Minibinder design against the copper chaperone PCu(A)C

The site on PCu(A)C, a copper chaperone from Sphingomonas sp., poses a problem of mixed chemistry. Its strands carry methionines, aromatic rings and an arginine, while the surrounding loops, rich in glycine, alanine and proline, offer small side chains and exposed backbone. A binder has to cover the nonpolar patches while satisfying the polar groups between them.

The target sequence, which may be one domain of the protein: MTRNILFLAPILLLSACHTRSSEPKVTEAWVRLPAVAGQPAAAYFTIHGGRSAEKLVRMESALATKTEMHQSMAGMQGMTTMAPLDHVDVPARGTITFKPGGNHAMLIGLDPVVRPGTAVPLRFGFADGTTTEAEAKSVSAGGDAPY

The starting binder, a helical design of 94 residues: SKKFTKEEFERLFEEFEKESENFNGNFSEEFLKFLKNLFESIFKAMQKAKNPEKRLDIKEQFEIQFDYYASEKSDEFEGFNFDKYKKEVLKLLQ

Computed backbone of the complex, before any changes:
Amino acid sequence: MTRNILFLAPILLLSACHTRSSEPKVTEAWVRLPAVAGQPAAAYFTIHGGRSAEKLVRMESALATKTEMHQSMAGMQGMTTMAPLDHVDVPARGTITFKPGGNHAMLIGLDPVVRPGTAVPLRFGFADGTTTEAEAKSVSAGGDAPY
Amino acid sequence: SKKFTKEEFERLFEEFEKESENFNGNFSEEFLKFLKNLFESIFKAMQKAKNPEKRLDIKEQFEIQFDYYASEKSDEFEGFNFDKYKKEVLKLLQ
Repeated sequence: MTRNILFLAPILLLSACHTRSSEPKVTEAWVRLPAVAGQPAAAYFTIHGGRSAEKLVRMESALATKTEMHQSMAGMQGMTTMAPLDHVDVPARGTITFKPGGNHAMLIGLDPVVRPGTAVPLRFGFADGTTTEAEAKSVSAGGDAPY
Repeated sequence: SKKFTKEEFERLFEEFEKESENFNGNFSEEFLKFLKNLFESIFKAMQKAKNPEKRLDIKEQFEIQFDYYASEKSDEFEGFNFDKYKKEVLKLLQ
């Protein structure tokens, strides 16, 4: 009644080109929420350069209306001033860290649904058209940095 | 280091209120409300911050929000000395 049918399913070994080392990657992303509603949040993260040197030229979030990159600089009379960054150079295979007291990204118009613990999606755009994404942990204005 | 209290902020705020009476009344009221809300939140966090790195982090939070507000208002209120008020509040956050 039944003939044995040999199912020769071709096992396609897709050479999954895991070129994570060829693309930039972002880790340890986190967002400090503003103390006053309607003010910007600050985003911090570490970029790991890929095979080639890159220029970070743009950041976006689906939960923010605008982003800006800034660096802290010593200002007059002991105050810190913040200057806009048009880009950030990311060396091939190098690392760049945005941290308090250094570089930061401002998230302007952050969606009020964001609470401490809400994951905030970040998208990073590079001059060569490469993009990468990270999920940022959000903390309250006075909370501890997660990293 | 100077101990921060609500009373010290309230005295500083009264000084700002008096000085601001010579500027646009609607702006002065809006600015002082913003500054009060910002300071109260940051001061509370500073009371809990024991190490220098955490204090730097919290102080940067104040500076980011203050500088953004000042930038948004600079064209509307040309000639207002935002840096003076920033400096005085930063002294209380030390």

Structures and binding outcomes alike are computed, and none has been checked by experiment. All mutations are in the binder. Each mutant is built on and compared with the baseline, the best design up to that point.

Mutant 1. Glutamate 63 to proline and lysine 86 to isoleucine replace residues on the binder's third and fourth helices. Both hydrogen-bond to the backbone of target Thr80, and Lys86 also lies against target Met79. Against the baseline, the mutant likely loses on binding by a wide margin. Pro63 meets target Met82, and Ile86 makes no lasting contact. Neither side chain can hydrogen-bond, and proline may also distort the helix.

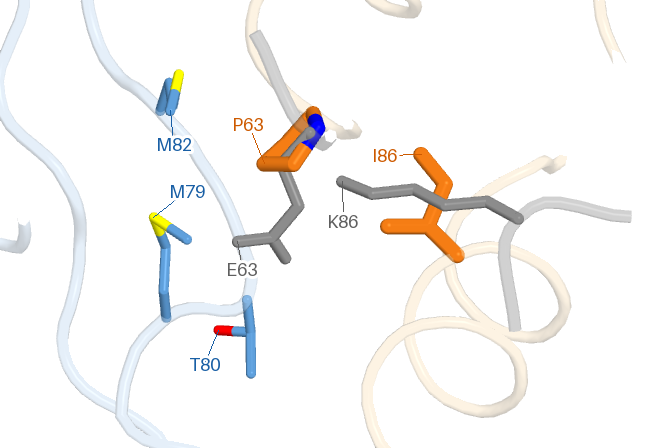
Glutamate 63 to proline and lysine 86 to isoleucine near target Met79, Thr80 and Met82, with old side chains gray, new ones orange and target residues blue. Each close-up shows one of several predicted models, with close polar atoms joined by dashes; the text counts only contacts that most of the models share.

Mutant 2. The mutations are glutamine 61 to tryptophan and glutamate 63 to methionine. Gln61 rests on target Arg32 and bonds to the Leu33 backbone, while Glu63 holds target Thr80. The pair likely makes a much looser binder. Trp61 spreads onto target Pro34, Ala35 and Ala141, and Met63 reaches Met82, but backbone bonds to Thr80 and Val36 disappear. The bulky ring may push the binder's Gln65, which made the latter bond, out of place.

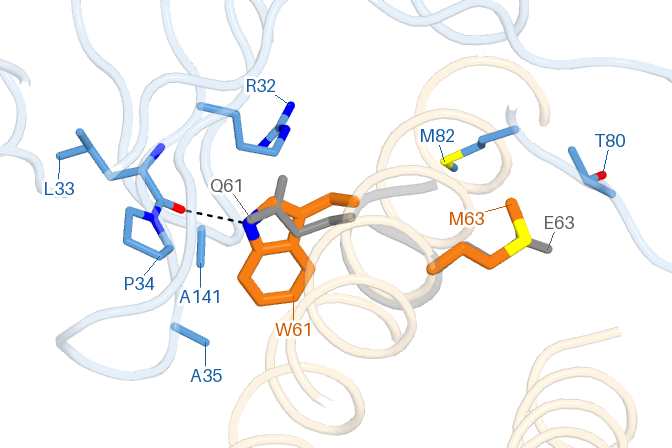
Glutamine 61 to tryptophan and glutamate 63 to methionine beside target Arg32, Pro34, Thr80 and Met82.

Mutant 3. Glutamate 60 to aspartate accompanies glutamine 65 to glutamate. Glu60 hydrogen-bonds to target Tyr44, Ser72 and the Gly101 backbone. Gln65 sits against the target loop from Pro34 to Gln39, bonding to the backbone of Ala35 and Val36. The predicted outcome for binding is an improvement, and both mutations enter the baseline. Asp60 gives up Ser72, while Glu65 keeps the loop contacts. A charged carboxylate may accept hydrogen bonds from backbone NH groups better than an amide does, though the pairing leaves the credit open.

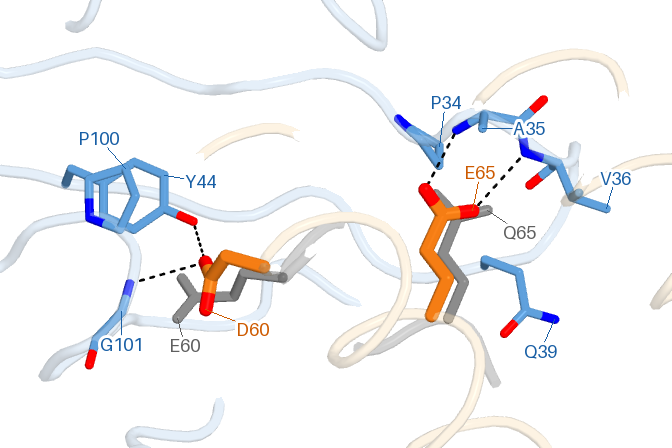
Glutamine 65 to glutamate and glutamate 60 to aspartate with target Ala35, Val36, Tyr44 and Gly101.

Mutant 4. Glutamate 63 to methionine comes with glutamate 65 to alanine. In this baseline, Glu63 leans on target Thr80 and Glu65 grips the Ala35–Val36 backbone. The combination is predicted to disfavor binding. Met63 extends across target Thr80, Thr81 and Met82, while Ala65 touches only Gln39. The added nonpolar contact apparently does not repay the lost loop hydrogen bonds.

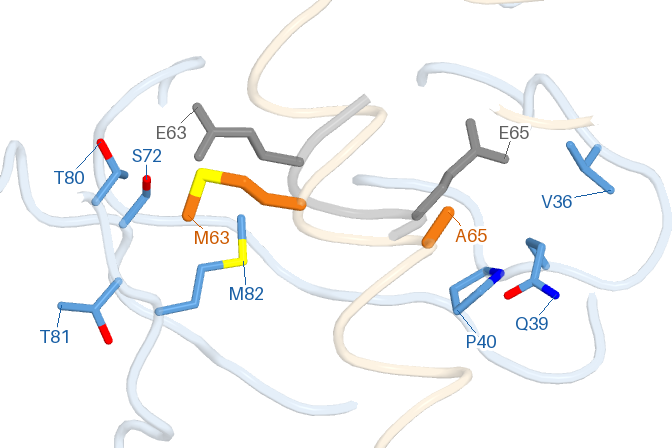
Glutamate 65 to alanine and glutamate 63 to methionine near target Val36, Gln39, Thr80 and Met82.

Mutant 5. The mutations are aspartate 57 to glycine and glutamate 65 to phenylalanine. Asp57 forms a salt bridge with target Arg32 and rests on Pro100, while Glu65 binds the Ala35 loop. Modelled binding weakens sharply. The binder shifts on the target, and both new residues only graze it. Removing polar anchors at both positions probably explains the movement, and glycine may also loosen the helix.

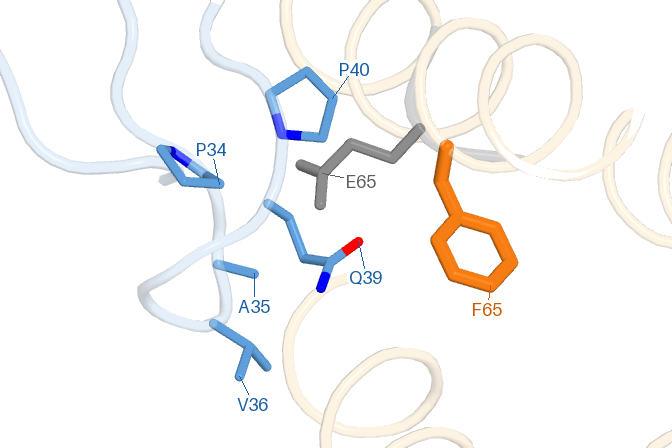
Glutamate 65 to phenylalanine beside target Pro34, Ala35, Val36 and Gln39.

Mutant 6. Serine 41 to valine and isoleucine 42 to threonine fall on the binder's second helix. Ser41 touches target Ala35, and Ile42 has no consistent contact in this baseline. The mutant likely wins on binding and becomes the new baseline. Val41 stays on Ala35, and Thr42 remains unengaged. Elsewhere, the binder's Asp60 gains a bond to target Ser72, and its Gln61 bonds to the target Pro40 backbone. Valine may suit the alanine methyl better than serine does, but either mutation could have reseated the binder.

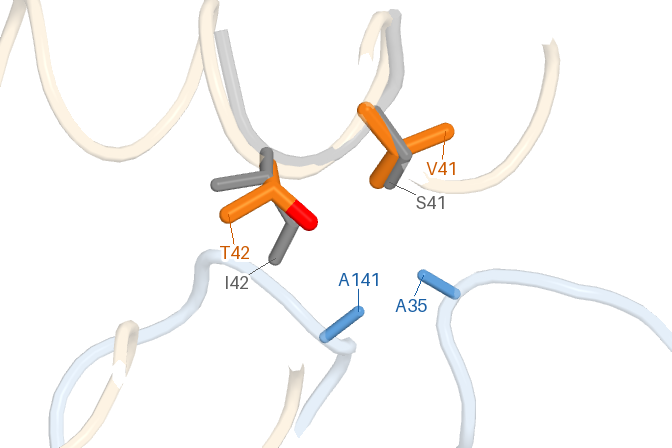
Serine 41 to valine and isoleucine 42 to threonine near target Ala35 and Ala141.

Mutant 7. Glutamate 65 to serine is paired with aspartate 83 to alanine. Glu65 bonds to the target's Ala35 loop, whereas Asp83 only brushes target Met79. The binder is expected to be far looser than the baseline. Ser65 scarcely reaches target Gln39, and Ala83 stays marginal. Position 65 is the likelier cause, since serine is polar but too short to reach the loop backbone.

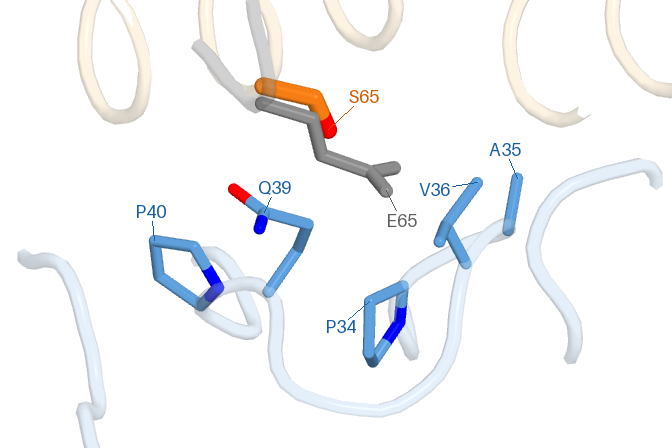
Glutamate 65 to serine facing target Ala35, Val36 and Gln39.

Mutant 8. The mutations are aspartate 60 to glutamate and lysine 73 to histidine. Asp60 bonds to target Tyr44 and Ser72, and Lys73 makes no regular contact. The computed outcome is essentially no change, so the baseline stands. Glu60 keeps those bonds and adds the target Gly101 backbone, while His73 stays off the interface. Either acid seems to serve at 60, which points to Glu65 as the likelier source of the gain in mutant 3.

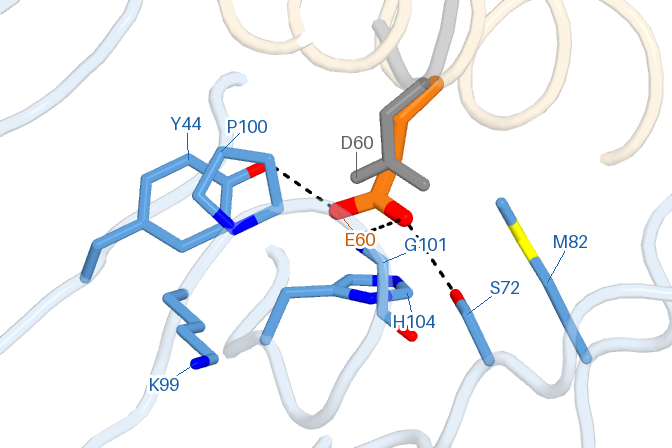
Aspartate 60 to glutamate among target Tyr44, Ser72, Pro100 and Gly101.

Mutant 9. Lysine 54 to tyrosine joins glutamate 65 to arginine. Lys54 pairs with target Asp144 and bonds to the Gly142 backbone, while Glu65 holds the Ala35 loop. Together they are predicted to disfavor binding strongly. No reliable bound arrangement emerges, so new contacts cannot be assigned. Plausibly, tyrosine forfeits the salt bridge, and arginine presents hydrogen-bond donors to a loop that needs an acceptor.

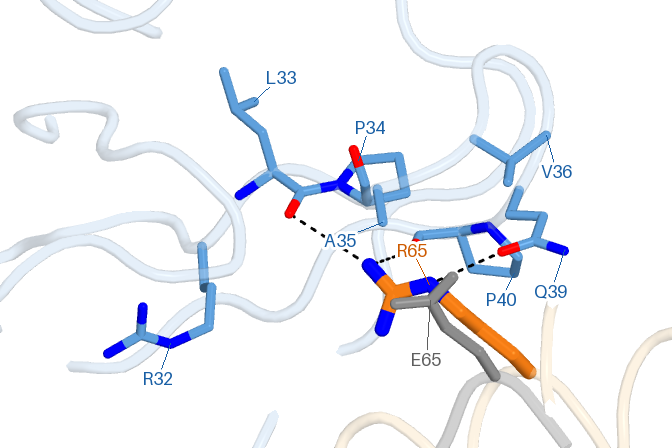
Glutamate 65 to arginine with target Arg32, Ala35, Val36 and Gln39.

Mutant 10. The mutations are phenylalanine 34 to glutamine and glutamate 63 to valine. Phe34 covers target Val36 and Gln39, and Glu63 bonds to both the side chain and backbone of target Thr80. Predicted binding falls steeply. Gln34 keeps only Val36, and Val63 lies against Thr80 and Met82 without hydrogen bonds. Both reduced nonpolar cover of the loop and the lost polar grip could contribute.

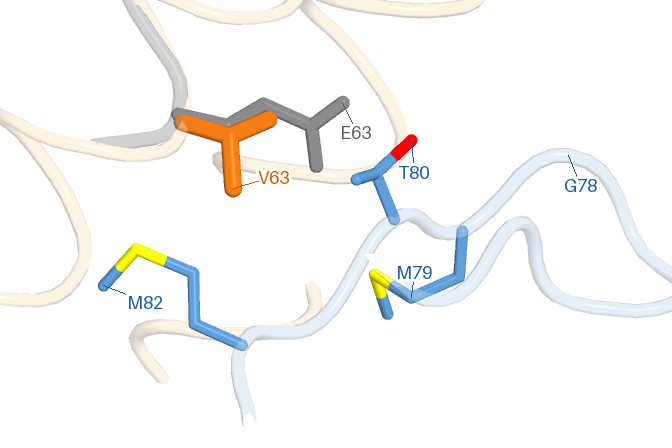
Glutamate 63 to valine near target Met79, Thr80 and Met82.

Mutant 11. Lysine 54 to glutamine comes with glutamate 65 to aspartate. Lys54 forms the salt bridge to target Asp144, and Glu65 bonds to the target backbone at Ala35 and Val36. The mutant likely loses heavily to the baseline on binding. Gln54 makes only a hydrogen bond to Asp144. Asp65 reaches Ala35 but misses Val36, suggesting that length matters as well as charge, although the missing salt bridge may share the blame.

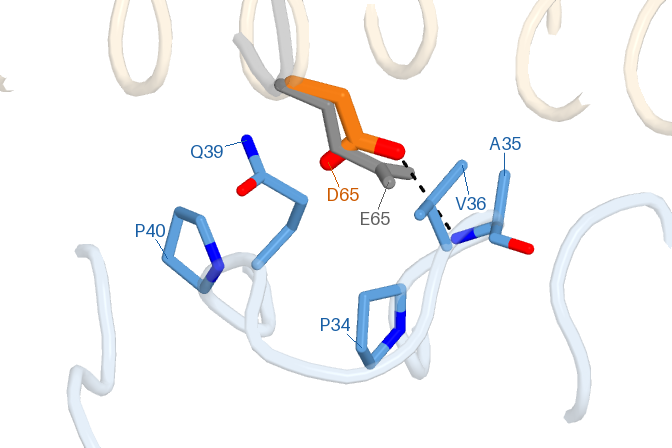
Glutamate 65 to aspartate beside target Ala35, Val36 and Gln39.

Mutant 12. The mutations are glutamate 65 to lysine and tyrosine 69 to phenylalanine. Glu65 engages the target's Ala35 loop, and Tyr69 skims target Gln39. The result is likely a much looser binder. Lys65 touches only Gln39 and Phe69 loses contact. The binder moves, and its Phe34 and Leu38 leave target Val36. Lysine cannot accept the backbone hydrogen bonds, which may be what keeps the second helix on this loop.

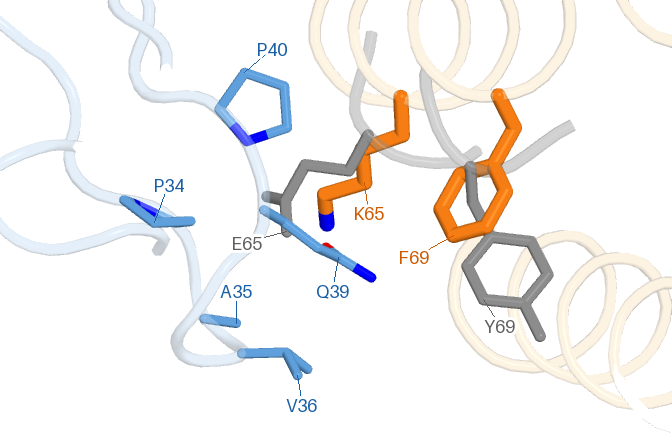
Glutamate 65 to lysine and tyrosine 69 to phenylalanine near target Ala35, Val36 and Gln39.

Mutant 13. Glutamine 61 to tyrosine is combined with glutamate 63 to leucine. Gln61 lies on target Arg32 and bonds to the Pro40 backbone, while Glu63 bonds to target Thr80. The modelled outcome for binding is a decline. Tyr61 contacts target Arg32, Ala35 and Ala141, and Leu63 stays on Thr80, but neither forms a hydrogen bond. Extra packing again seems a poor exchange for polar contacts.

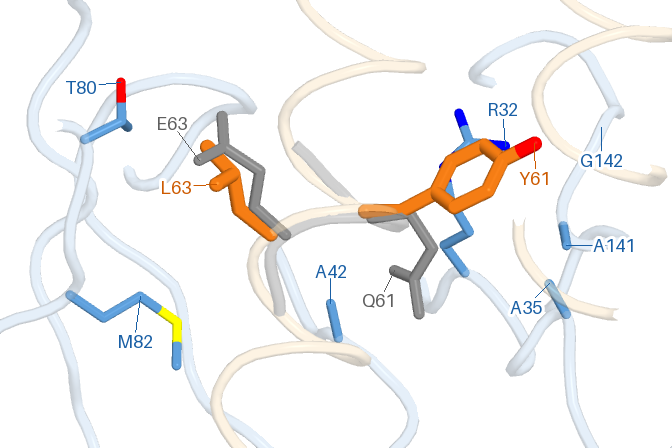
Glutamine 61 to tyrosine and glutamate 63 to leucine with target Arg32, Ala35, Thr80 and Ala141.

Mutant 14. Aspartate 83 to proline and leucine 90 to tyrosine alter the binder's fourth helix. Leu90 rests on target Met79, which Asp83 hardly reaches. The pair has a roughly neutral predicted influence on binding and is not carried forward. Tyr90 keeps the Met79 contact, and Pro83 makes none. The flexible methionine probably accommodates either large side chain, and the tolerance at 83 supports blaming position 65 in mutant 7.

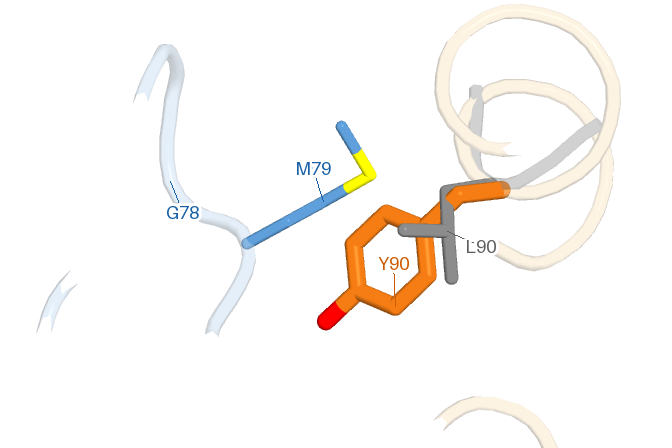
Leucine 90 to tyrosine beside target Gly78 and Met79.

Mutant 15. The mutations are lysine 54 to arginine and aspartate 57 to tyrosine. Lys54 pairs with target Asp144, and Asp57 with target Arg32. Binding is expected to weaken. Arg54 keeps its salt bridge but drops the bond to the target Gly142 backbone. Tyr57 settles against target Trp30, Pro100 and Ala145. That packing apparently fails to offset the lost Arg32 pairing and backbone bond.

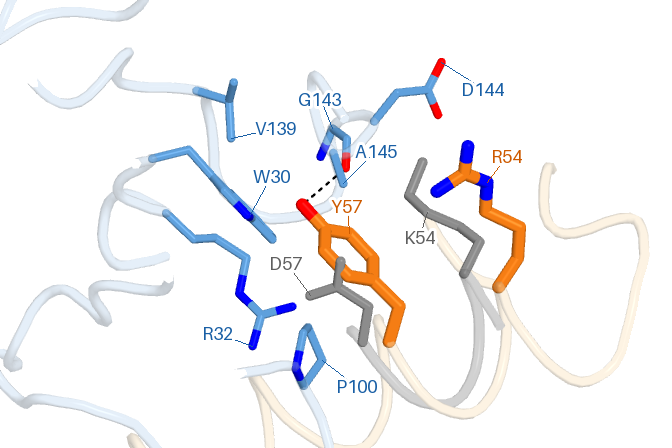
Aspartate 57 to tyrosine and lysine 54 to arginine among target Trp30, Arg32, Pro100 and Asp144.

Mutant 16. Lysine 59 to glutamine accompanies glutamine 61 to aspartate. Lys59 bonds to the backbone of target Gly78, and Gln61 to that of target Pro40. Against the baseline, the mutant likely loses on binding. Both bonds vanish. The binder's Asp61 and Glu65 now pair with target Arg32, while its Asp57 no longer does. The added acid seems to redirect the arginine without making up for the backbone bonds.

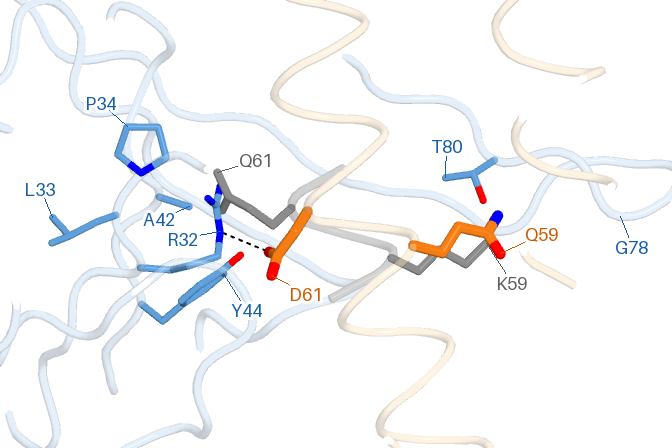
Glutamine 61 to aspartate and lysine 59 to glutamine near target Arg32, Gly78 and Thr80.

Mutant 17. The mutations are glutamate 63 to tryptophan and glutamate 65 to isoleucine. These acids bond to target Thr80 and the Ala35 loop, respectively. The change likely makes the binder far looser. Trp63 finds target Met73 and Met82, Ile65 touches only Gln39, and the binder's Val41 leaves target Ala35. Aromatic contact with methionine is often favorable, but here it seems unable to replace the hydrogen bonds to both regions.

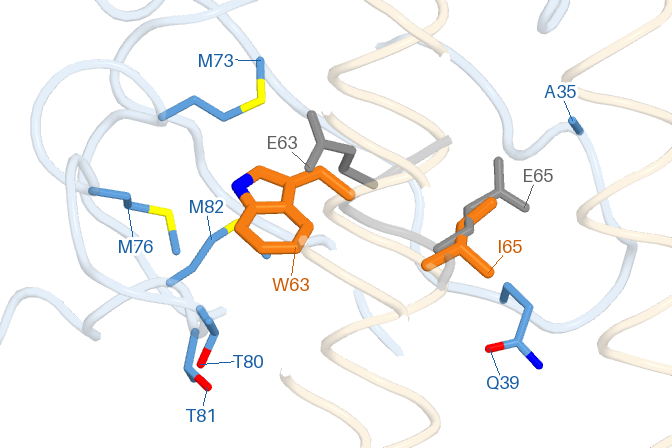
Glutamate 65 to isoleucine and glutamate 63 to tryptophan with target Ala35, Gln39, Met73 and Met82.

Mutant 18. Aspartate 57 to glutamate is paired with lysine 59 to phenylalanine. Asp57 forms the salt bridge to target Arg32, and Lys59 bonds to the target Gly78 backbone. The predicted outcome is a large decline in binding. Glu57 keeps the bridge, but Phe59 finds no partner. Binder Asp60 loses target Ser72, and binder Glu63 loses the target Thr80 backbone. The missing lysine or the longer acid may displace the helix, but the contacts do not settle which.

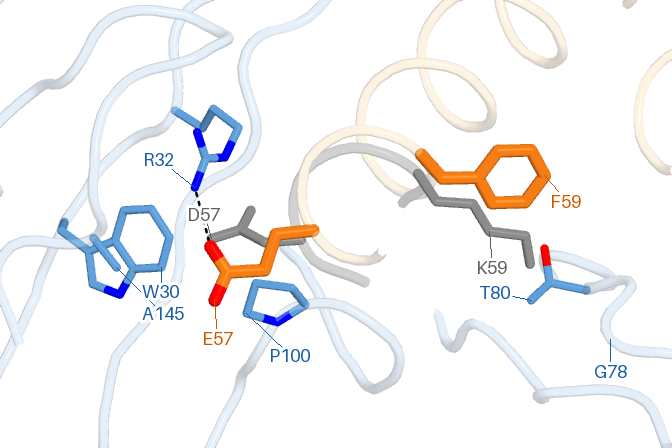
Aspartate 57 to glutamate and lysine 59 to phenylalanine near target Arg32, Gly78, Thr80 and Pro100.

The best design is mutant 6, which carries serine 41 to valine, isoleucine 42 to threonine, glutamate 60 to aspartate and glutamine 65 to glutamate. It is predicted to bind far better than the starting design, and its interface is modelled with confidence.

Its sequence: SKKFTKEEFERLFEEFEKESENFNGNFSEEFLKFLKNLFEVTFKAMQKAKNPEKRLDIKDQFEIEFDYYASEKSDEFEGFNFDKYKKEVLKLLQ

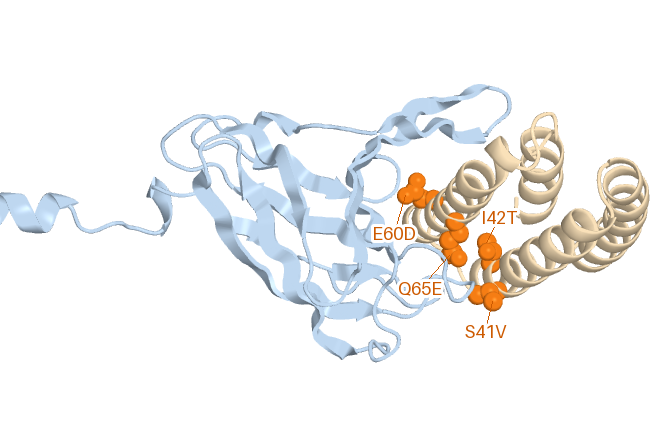
The whole final complex, with the target pale blue, the binder pale orange and side chains that differ from the start as orange spheres.

The predictions favor a binder whose third helix meets the target's polar groups at the right reach. The best-supported choice is glutamate at binder position 65, facing the target Ala35–Val36 backbone. Every mutant that replaces this glutamate fares worse, as does every one with a nonpolar residue in place of Glu63, the partner of target Thr80. Along the same helix, the models favor Lys54 for target Asp144, Asp57 for Arg32, Lys59 for the Gly78 backbone and a neutral Gln61 beside Arg32. Either acid serves at 60, facing target Tyr44 and Ser72. Because the mutations come in pairs, these individual preferences remain inferences.

Nonpolar contacts complete the modelled interface. The binder's Phe34, Leu38 and Val41 cover the target's Ala35 loop, and its Ile64 and Tyr68, neither of them varied, lie on the patch around target Met106. On the fourth helix, Lys86 bonds to the target Thr80 backbone, and leucine or tyrosine at 90 suits target Met79. The predictions argue against shortening or reversing the charge of Glu65, adding a ring or an acid at 61, and trading the third helix's hydrogen bonds and salt bridges for hydrophobic bulk.